The target was the phosphocarrier protein HPr from Clostridiaceae, a small protein that relays phosphate during bacterial sugar uptake. The site considered here was a patch where strands and their connecting loops lie beside a short helix.

Target sequence: MIRKEFVIRNELGLHSRAAALFVKTTNKFMSDIFIERQDEKVNAKSIMGIMALGISKNSKITIVIDGPDEMEAIKALEKVINEDLLNL

The starting binder was a 126-residue nanobody: EVQLVESGGGLVQAGDSLRLSCTASGRTSSIKLMAWFRQAPGKEREFVSVIVRVNGYTDYADSVRGRFSISADSAKNTVYLQMNSLKPEDTAVYYCAVNILLKGLGDNIADWFDHWGQGTQVTVSS

Predicted starting complex, target first:
Amino acid sequence: MIRKEFVIRNELGLHSRAAALFVKTTNKFMSDIFIERQDEKVNAKSIMGIMALGISKNSKITIVIDGPDEMEAIKALEKVINEDLLNL
Amino acid sequence: EVQLVESGGGLVQAGDSLRLSCTASGRTSSIKLMAWFRQAPGKEREFVSVIVRVNGYTDYADSVRGRFSISADSAKNTVYLQMNSLKPEDTAVYYCAVNILLKGLGDNIADWFDHWGQGTQVTVSS
């Protein structure tokens, strides 16, 4: 199980096409993937769950990954959050 | 505690439109999701539509997509379901539901919702 904190820096946050790209990425992996924030925890493979959190620019989130491909998943999500979302 | 009251149900003919309303009262500032479900006689309760309160994102069951529209009026703590081009298979009791805690959401979307209204009957005759 991997727990890692991220700050969302792109203008859209995790809304619109940014949420779509994020969820497309999470769905590539067999591991369970969640976003946590205080008492809130949502399935990061669910577009409705991601949108419901209302994650905007400069939000701090924790991503939890648990499964056989968790190392590959965290590397992919680091790239999405720190690179791909910024180029949308 | 949150209380939900649905209204707007009735008897209509195929092809007609109806607009359902659901007004929330009580501790409404905590509501994260507002949704409509329906249950036809002898069937399980099924998801119809949802709106995310904070950003207005909406989603629909495939069986109603393009015909039904969900909207919200935050000032009135009210969610609406505009139902167009009604069909006999839309006959059901329609339930309003809300989610207050975004936590540990399971596979069954109905389990996401903490509070439910008593329902309003919609009957569509052919």

Residues are numbered sequentially along each chain, not by an antibody scheme, and belong to the binder unless marked as the target's. CDR2 and CDR3 are two of the nanobody's binding loops. Each mutant was made from, and compared with, the best design so far, called the working design. Nothing was measured: every structure was predicted, and every effect on binding was a computational judgment of the modelled interface.

## Mutant 1: L102H

L102H put histidine in place of a CDR3 leucine whose contacts were unknown, because the starting design could not be placed reliably on the target. Applied to this binder, the substitution was predicted to be detrimental to binding, and it was dropped. The mutant's placement was also uncertain, so no contact could explain the result.

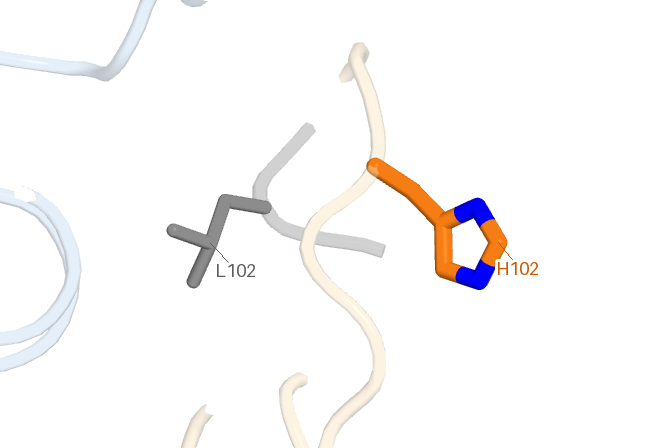
L102H, with the old binder laid onto the new pose, the old side chain gray and the new one orange; target residues, blue in close-ups, were too distant to draw. Only one of the repeated predictions is pictured each time, with dashes for its possible hydrogen bonds; some don't hold up in repeat predictions, and the text doesn't count them.

## Mutant 2: L102F

L102F exchanged the same leucine for a larger, aromatic side chain. With phenylalanine in place, predicted binding was weaker than for the working design, so leucine stayed. Neither version had a trustworthy position on the target, which left the cause open.

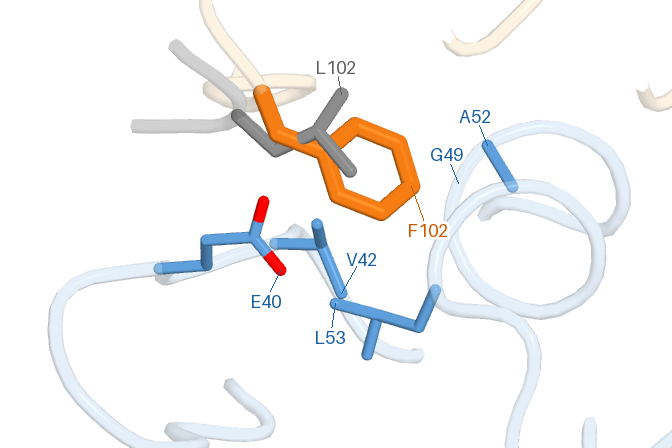
L102F, shown with target residues E40, V42, G49, A52 and L53.

## Mutant 3: Y57H

Y57H gave CDR2 a smaller, more polar ring in place of a tyrosine with no established partners. For binding to the target, this was computed to be detrimental, and it was not kept. The modelled complex remained too uncertain to interpret.

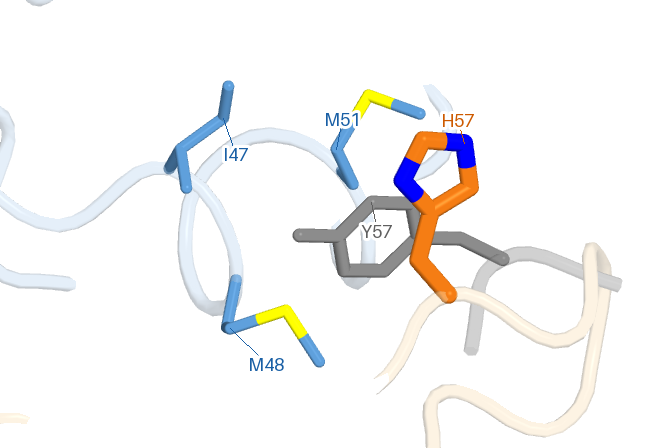
Y57H, shown with target residues I47, M48 and M51.

## Mutant 4: N55L

N55L replaced a polar CDR2 asparagine, its contacts likewise unknown, with a hydrophobic residue of similar size. Swapping in leucine was expected to leave the nanobody a weaker binder, so asparagine remained. Again there was no dependable geometry from which to infer a reason.

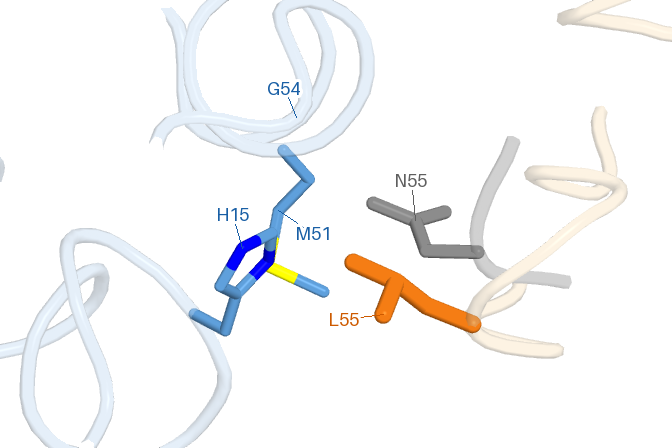
N55L, shown with target residues H15, M51 and G54.

## Mutant 5: G104L

G104L added a side chain at a CDR3 glycine to which no contacts could be assigned. In the prediction it seemed to help binding greatly, and the mutant became the working design.

The nanobody now had a well-defined position. The backbone of L104 hydrogen-bonded to the backbones of target K41 and N43, while the leucine rested against target V42. Glycine is very flexible, so leucine may have steadied the loop in a shape that could pair with the target strand, as well as adding a hydrophobic contact.

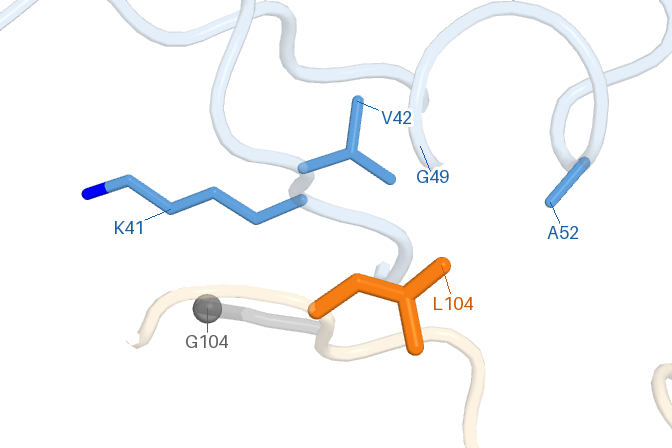
G104L, with the old binder laid onto the new pose, beside target residues K41, V42, G49 and A52.

## Mutant 6: L105T

L105T shortened the next CDR3 residue, a leucine lying against target F34 and K41. Relative to the working design, it made the predicted interaction stronger, and it was carried forward. T105 touched the same residues, so the contacts alone did not explain the gain. Threonine is compact and favors extended backbones, which may have suited a segment running along a strand.

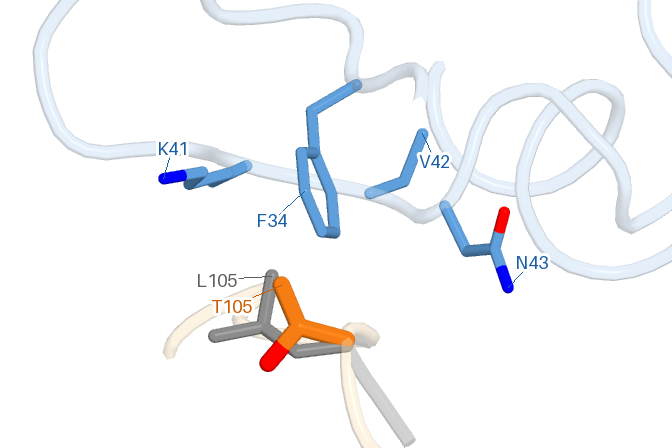
L105T, shown with target residues F34, K41, V42 and N43.

## Mutant 7: W112V

W112V removed a large CDR3 ring that leaned on target M48. In this binder, the substitution was predicted to be highly detrimental, and tryptophan was retained.

V112 made no consistent contact, and D59 also lost touch with target M48. Elsewhere, L101 met target D39, and K32 formed a salt bridge with target E40 while approaching the like-charged target R37. These shifts apparently could not make up for uncovering the hydrophobic methionine.

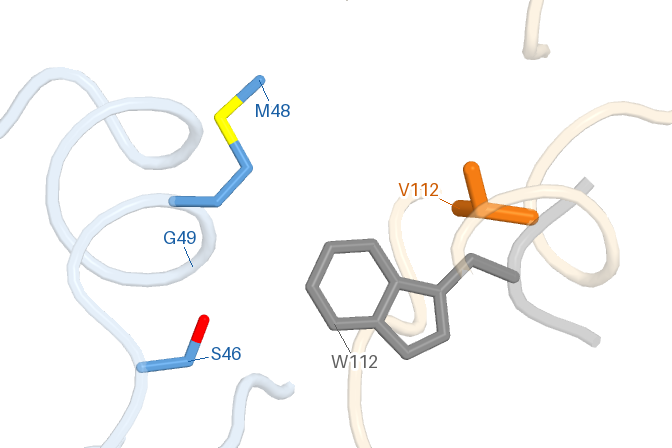
W112V, shown with target residues S46, M48 and G49.

## Mutant 8: L102F

L102F was tried again, now alongside G104L/L105T. Here L102 touched target E40, A52 and L53 and shared a backbone hydrogen bond with target K41. With phenylalanine in place, modelled binding was stronger than for the working design, and the substitution was kept.

F102 preserved those contacts and also reached target V42, probably filling the space between strand and helix more fully. Meanwhile, N55 moved its hydrogen bond from the backbone of target M51 to that of target A52, and Y57 left target M48. The contrast with mutant 2 suggested that the ring helped only once the neighboring loop residues were seated.

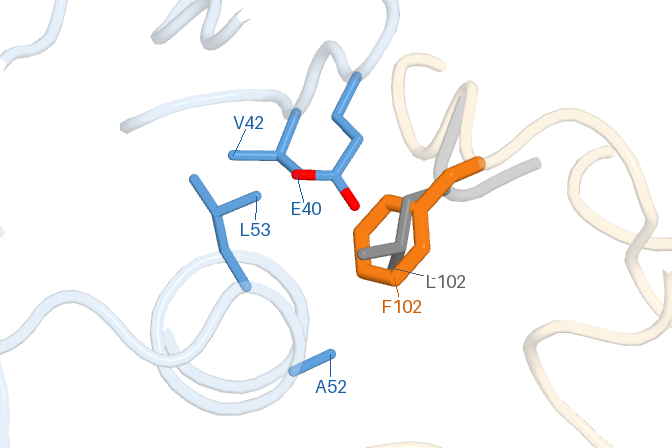
L102F, shown with target residues E40, V42, A52 and L53.

## Mutant 9: V52I

V52I added one carbon to a CDR2 valine that sat against target A52. For predicted binding, this was strongly detrimental, and valine stayed. I52 touched target M51 as well as target A52, and the N55 hydrogen bond shifted back to the backbone of target M51. The fit was probably already snug, so the added contact may have reflected crowding against the helix.

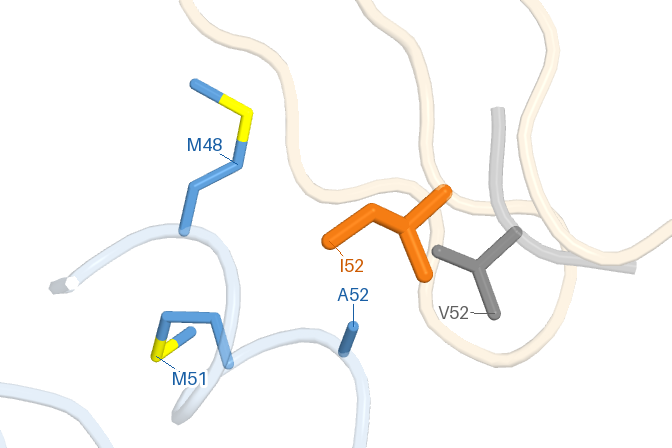
V52I, shown with target residues M48, M51 and A52.

## Mutant 10: Y57R

Y57R put a flexible, positively charged side chain where tyrosine had rested on target M51. Swapping in arginine left a far weaker binder in the prediction, and it was discarded. The complex could no longer be modelled with confidence, so the new contacts were unknown. Plausibly, a charged group was a poor replacement for a ring next to methionine.

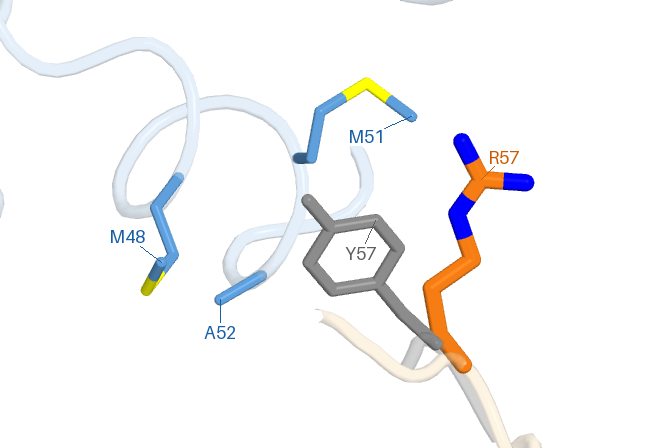
Y57R, with the mutant laid onto the earlier design's pose, beside target residues M48, M51 and A52.

## Mutant 11: F102G

F102G removed the side chain of a residue that touched target E40, V42, A52 and L53. This seemed to hurt computed binding badly, so phenylalanine was retained.

G102 kept only the backbone hydrogen bond with target K41, and K103 lost its bond to the backbone of target D39. In addition, K32 paired with target E40, Y57 regained target M48, and N55 switched from the backbone of target A52 to that of target M51. Lost hydrophobic packing and a looser loop were the likely costs.

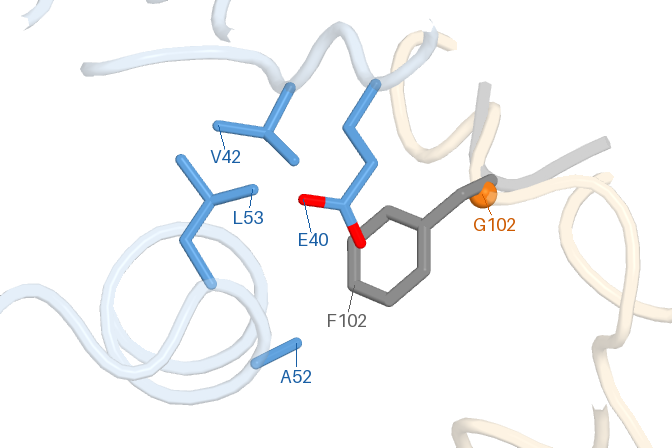
F102G, shown with target residues E40, V42, A52 and L53.

## Mutant 12: Y57M

Y57M traded the tyrosine on target M51 for a flexible hydrophobic chain. Relative to the working design, the modelled interaction became weaker, and the mutant was set aside. M57 touched both target M51 and A52, so reaching more residues was not enough. Since histidine and arginine had also fared worse, tyrosine's broad, rigid ring may have been what suited this spot.

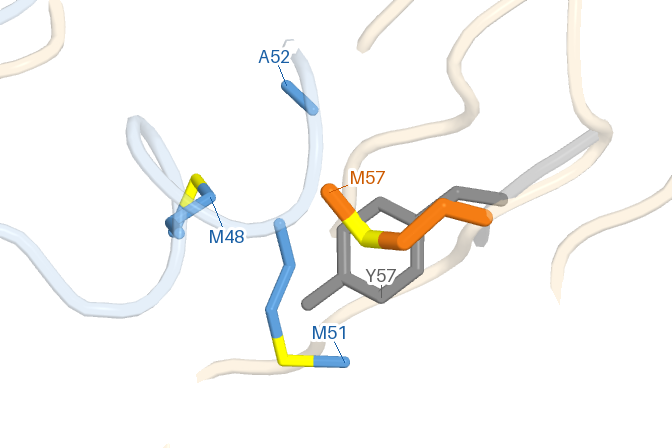
Y57M, shown with target residues M48, M51 and A52.

## Mutant 13: V54R

V54R introduced a long, positive side chain at a CDR2 valine that had no lasting contact with the target. Applied to this binder, it was predicted to be beneficial, and it joined the working design.

R54 formed a salt bridge with target E40 and a hydrogen bond to the backbone of target L53. It also came near the positive target R37, but the new attractions presumably outweighed that repulsion.

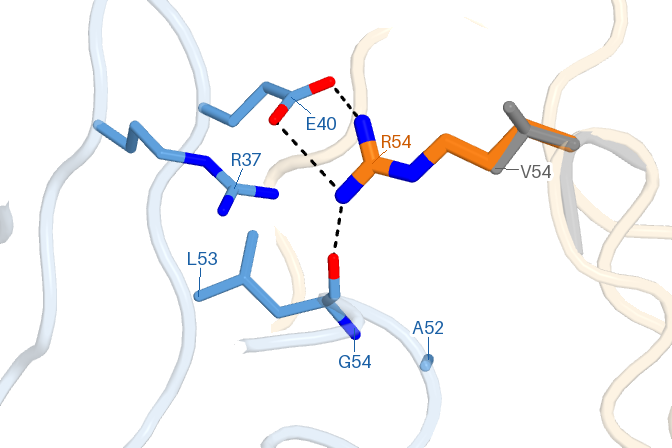
V54R, shown with target residues R37, E40, A52, L53 and G54.

## Mutant 14: D107N

D107N removed the charge from a CDR3 aspartate that hydrogen-bonded to target N43. With asparagine in place, expected binding was about the same as for the working design, which kept its aspartate. N107 still bonded to target N43, suggesting that the negative charge mattered little.

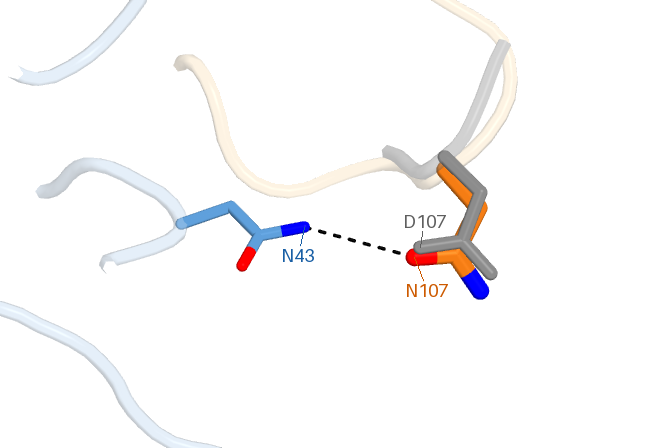
D107N, shown with target residue N43.

## Mutant 15: R54I

R54I replaced the arginine that engaged target E40 and the backbone of target L53, close to target R37. For binding, the substitution was computed to be detrimental, so arginine stayed. Like the original valine, I54 found no stable partner. Both branched hydrophobic residues apparently lacked the reach and polar groups useful here.

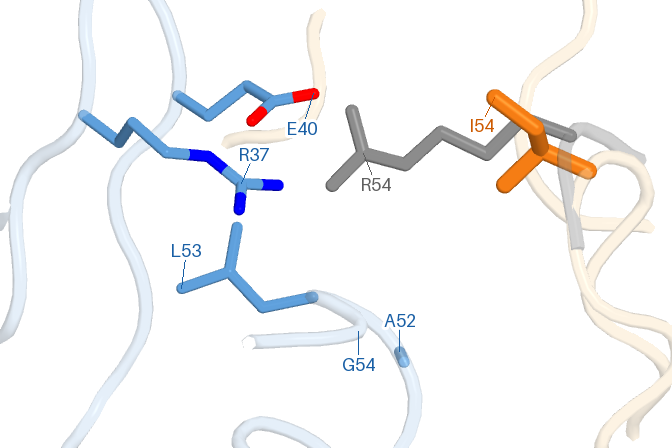
R54I, shown with target residues R37, E40, A52, L53 and G54.

## Mutant 16: T105W

T105W placed the largest side chain where threonine met target F34 and K41. Swapping in tryptophan was predicted to make the nanobody a much weaker binder, and it was rejected. W105 had the same partners, and Y57 gained contact with target M48, so no lost contact accounted for the drop. The order of threonine, then leucine, then tryptophan suggested that bulk was unwelcome here.

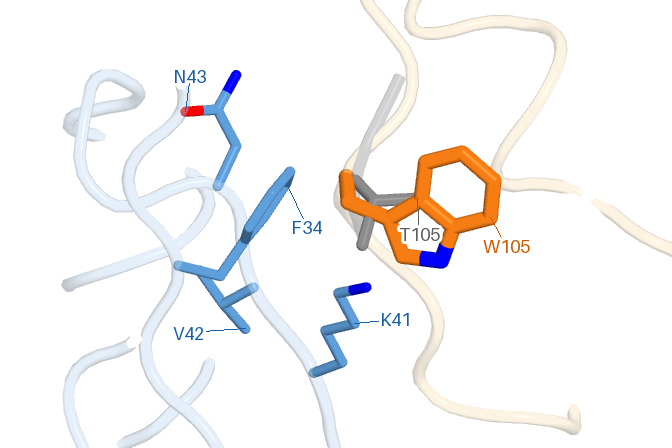
T105W, shown with target residues F34, K41, V42 and N43.

## Mutant 17: I109P

I109P put proline in place of a CDR3 isoleucine that touched target M48. It seemed not to matter for predicted binding and was not adopted. P109 still lay against target M48, and Y57 picked up target A52. Proline's nonpolar ring probably covered the methionine adequately.

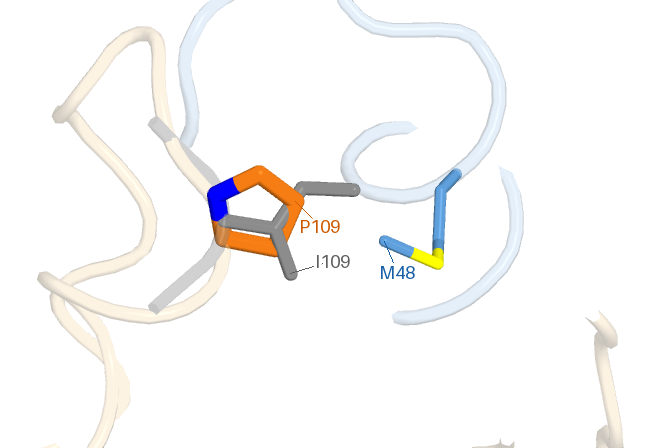
I109P, shown with target residue M48.

## Mutant 18: I100L

I100L moved the branch point of a CDR3 side chain that made no regular contact with the target. Relative to the working design, the computed interaction was neither stronger nor weaker, and isoleucine remained. L100 also stayed clear of the target, although Y57 gained contact with target A52. A conservative change away from the contact surface presumably had little to disturb.

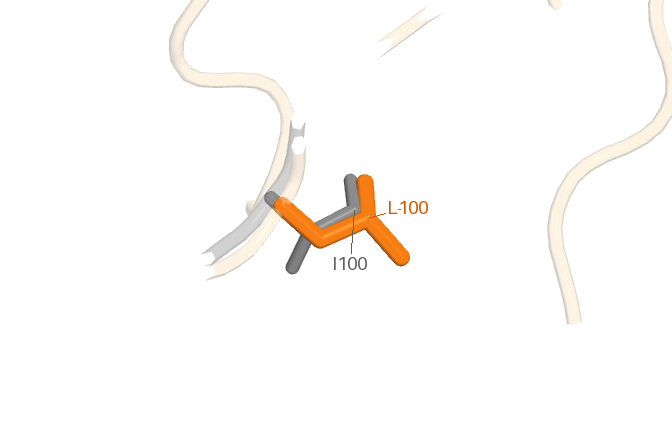
I100L, with no target residue near enough to be drawn.

## Mutant 19: D107P

D107P replaced the aspartate bonded to target N43 with a residue whose side chain cannot form hydrogen bonds. Applied to this binder, it was predicted to be neutral, and the working design was unchanged. P107 had no persistent target contact. Together with D107N, this implied that neither the charge nor the hydrogen bond was essential.

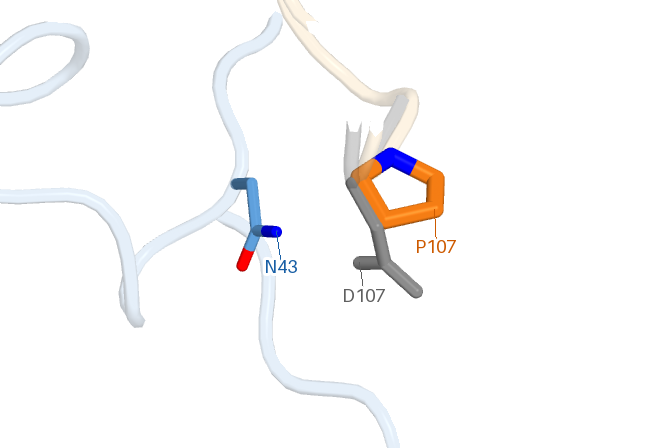
D107P, shown with target residue N43.

## The final design and what the target favored

The best design carried V54R/L102F/G104L/L105T. It was predicted to bind far better than the starting nanobody, with a confidently modelled interface.

Final sequence: EVQLVESGGGLVQAGDSLRLSCTASGRTSSIKLMAWFRQAPGKEREFVSVIVRRNGYTDYADSVRGRFSISADSAKNTVYLQMNSLKPEDTAVYYCAVNILFKLTGDNIADWFDHWGQGTQVTVSS

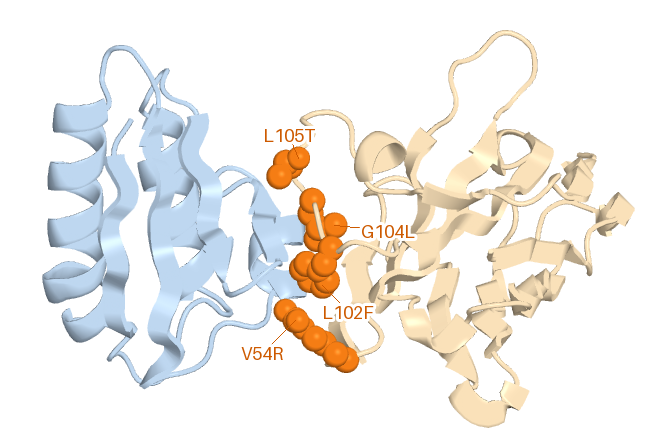
The whole final complex, with the target pale blue, the binder pale orange and the side chains that differ from the start as orange spheres.

The predictions favored a CDR3 that paired its backbone with the target strand at K41 and N43. Leucine in place of glycine at binder position 104, against target V42, brought the one large gain. With that segment seated, position 102 favored a large hydrophobic ring between target V42, A52 and L53, while position 105 favored a compact threonine beside target F34 and K41. K103 added a hydrogen bond to the backbone of target D39.

On the target helix, the predictions favored well-fitted hydrophobic cover. W112 lay against target S46 and M48, with F47, V50, D59 and I109 also gathered around that methionine. A small valine at binder position 52 suited target A52, and tyrosine at 57 suited target M51. At position 54, a long, positive arginine reached target E40 and the backbone of target L53.

Positions 100, 107 and 109 tolerated the few substitutions tried. The changes to avoid, by these predictions, were extra bulk at 52 or 105, small residues at 102 or 112, glycine at 104, loss of the tyrosine at 57, and short hydrophobic side chains at 54.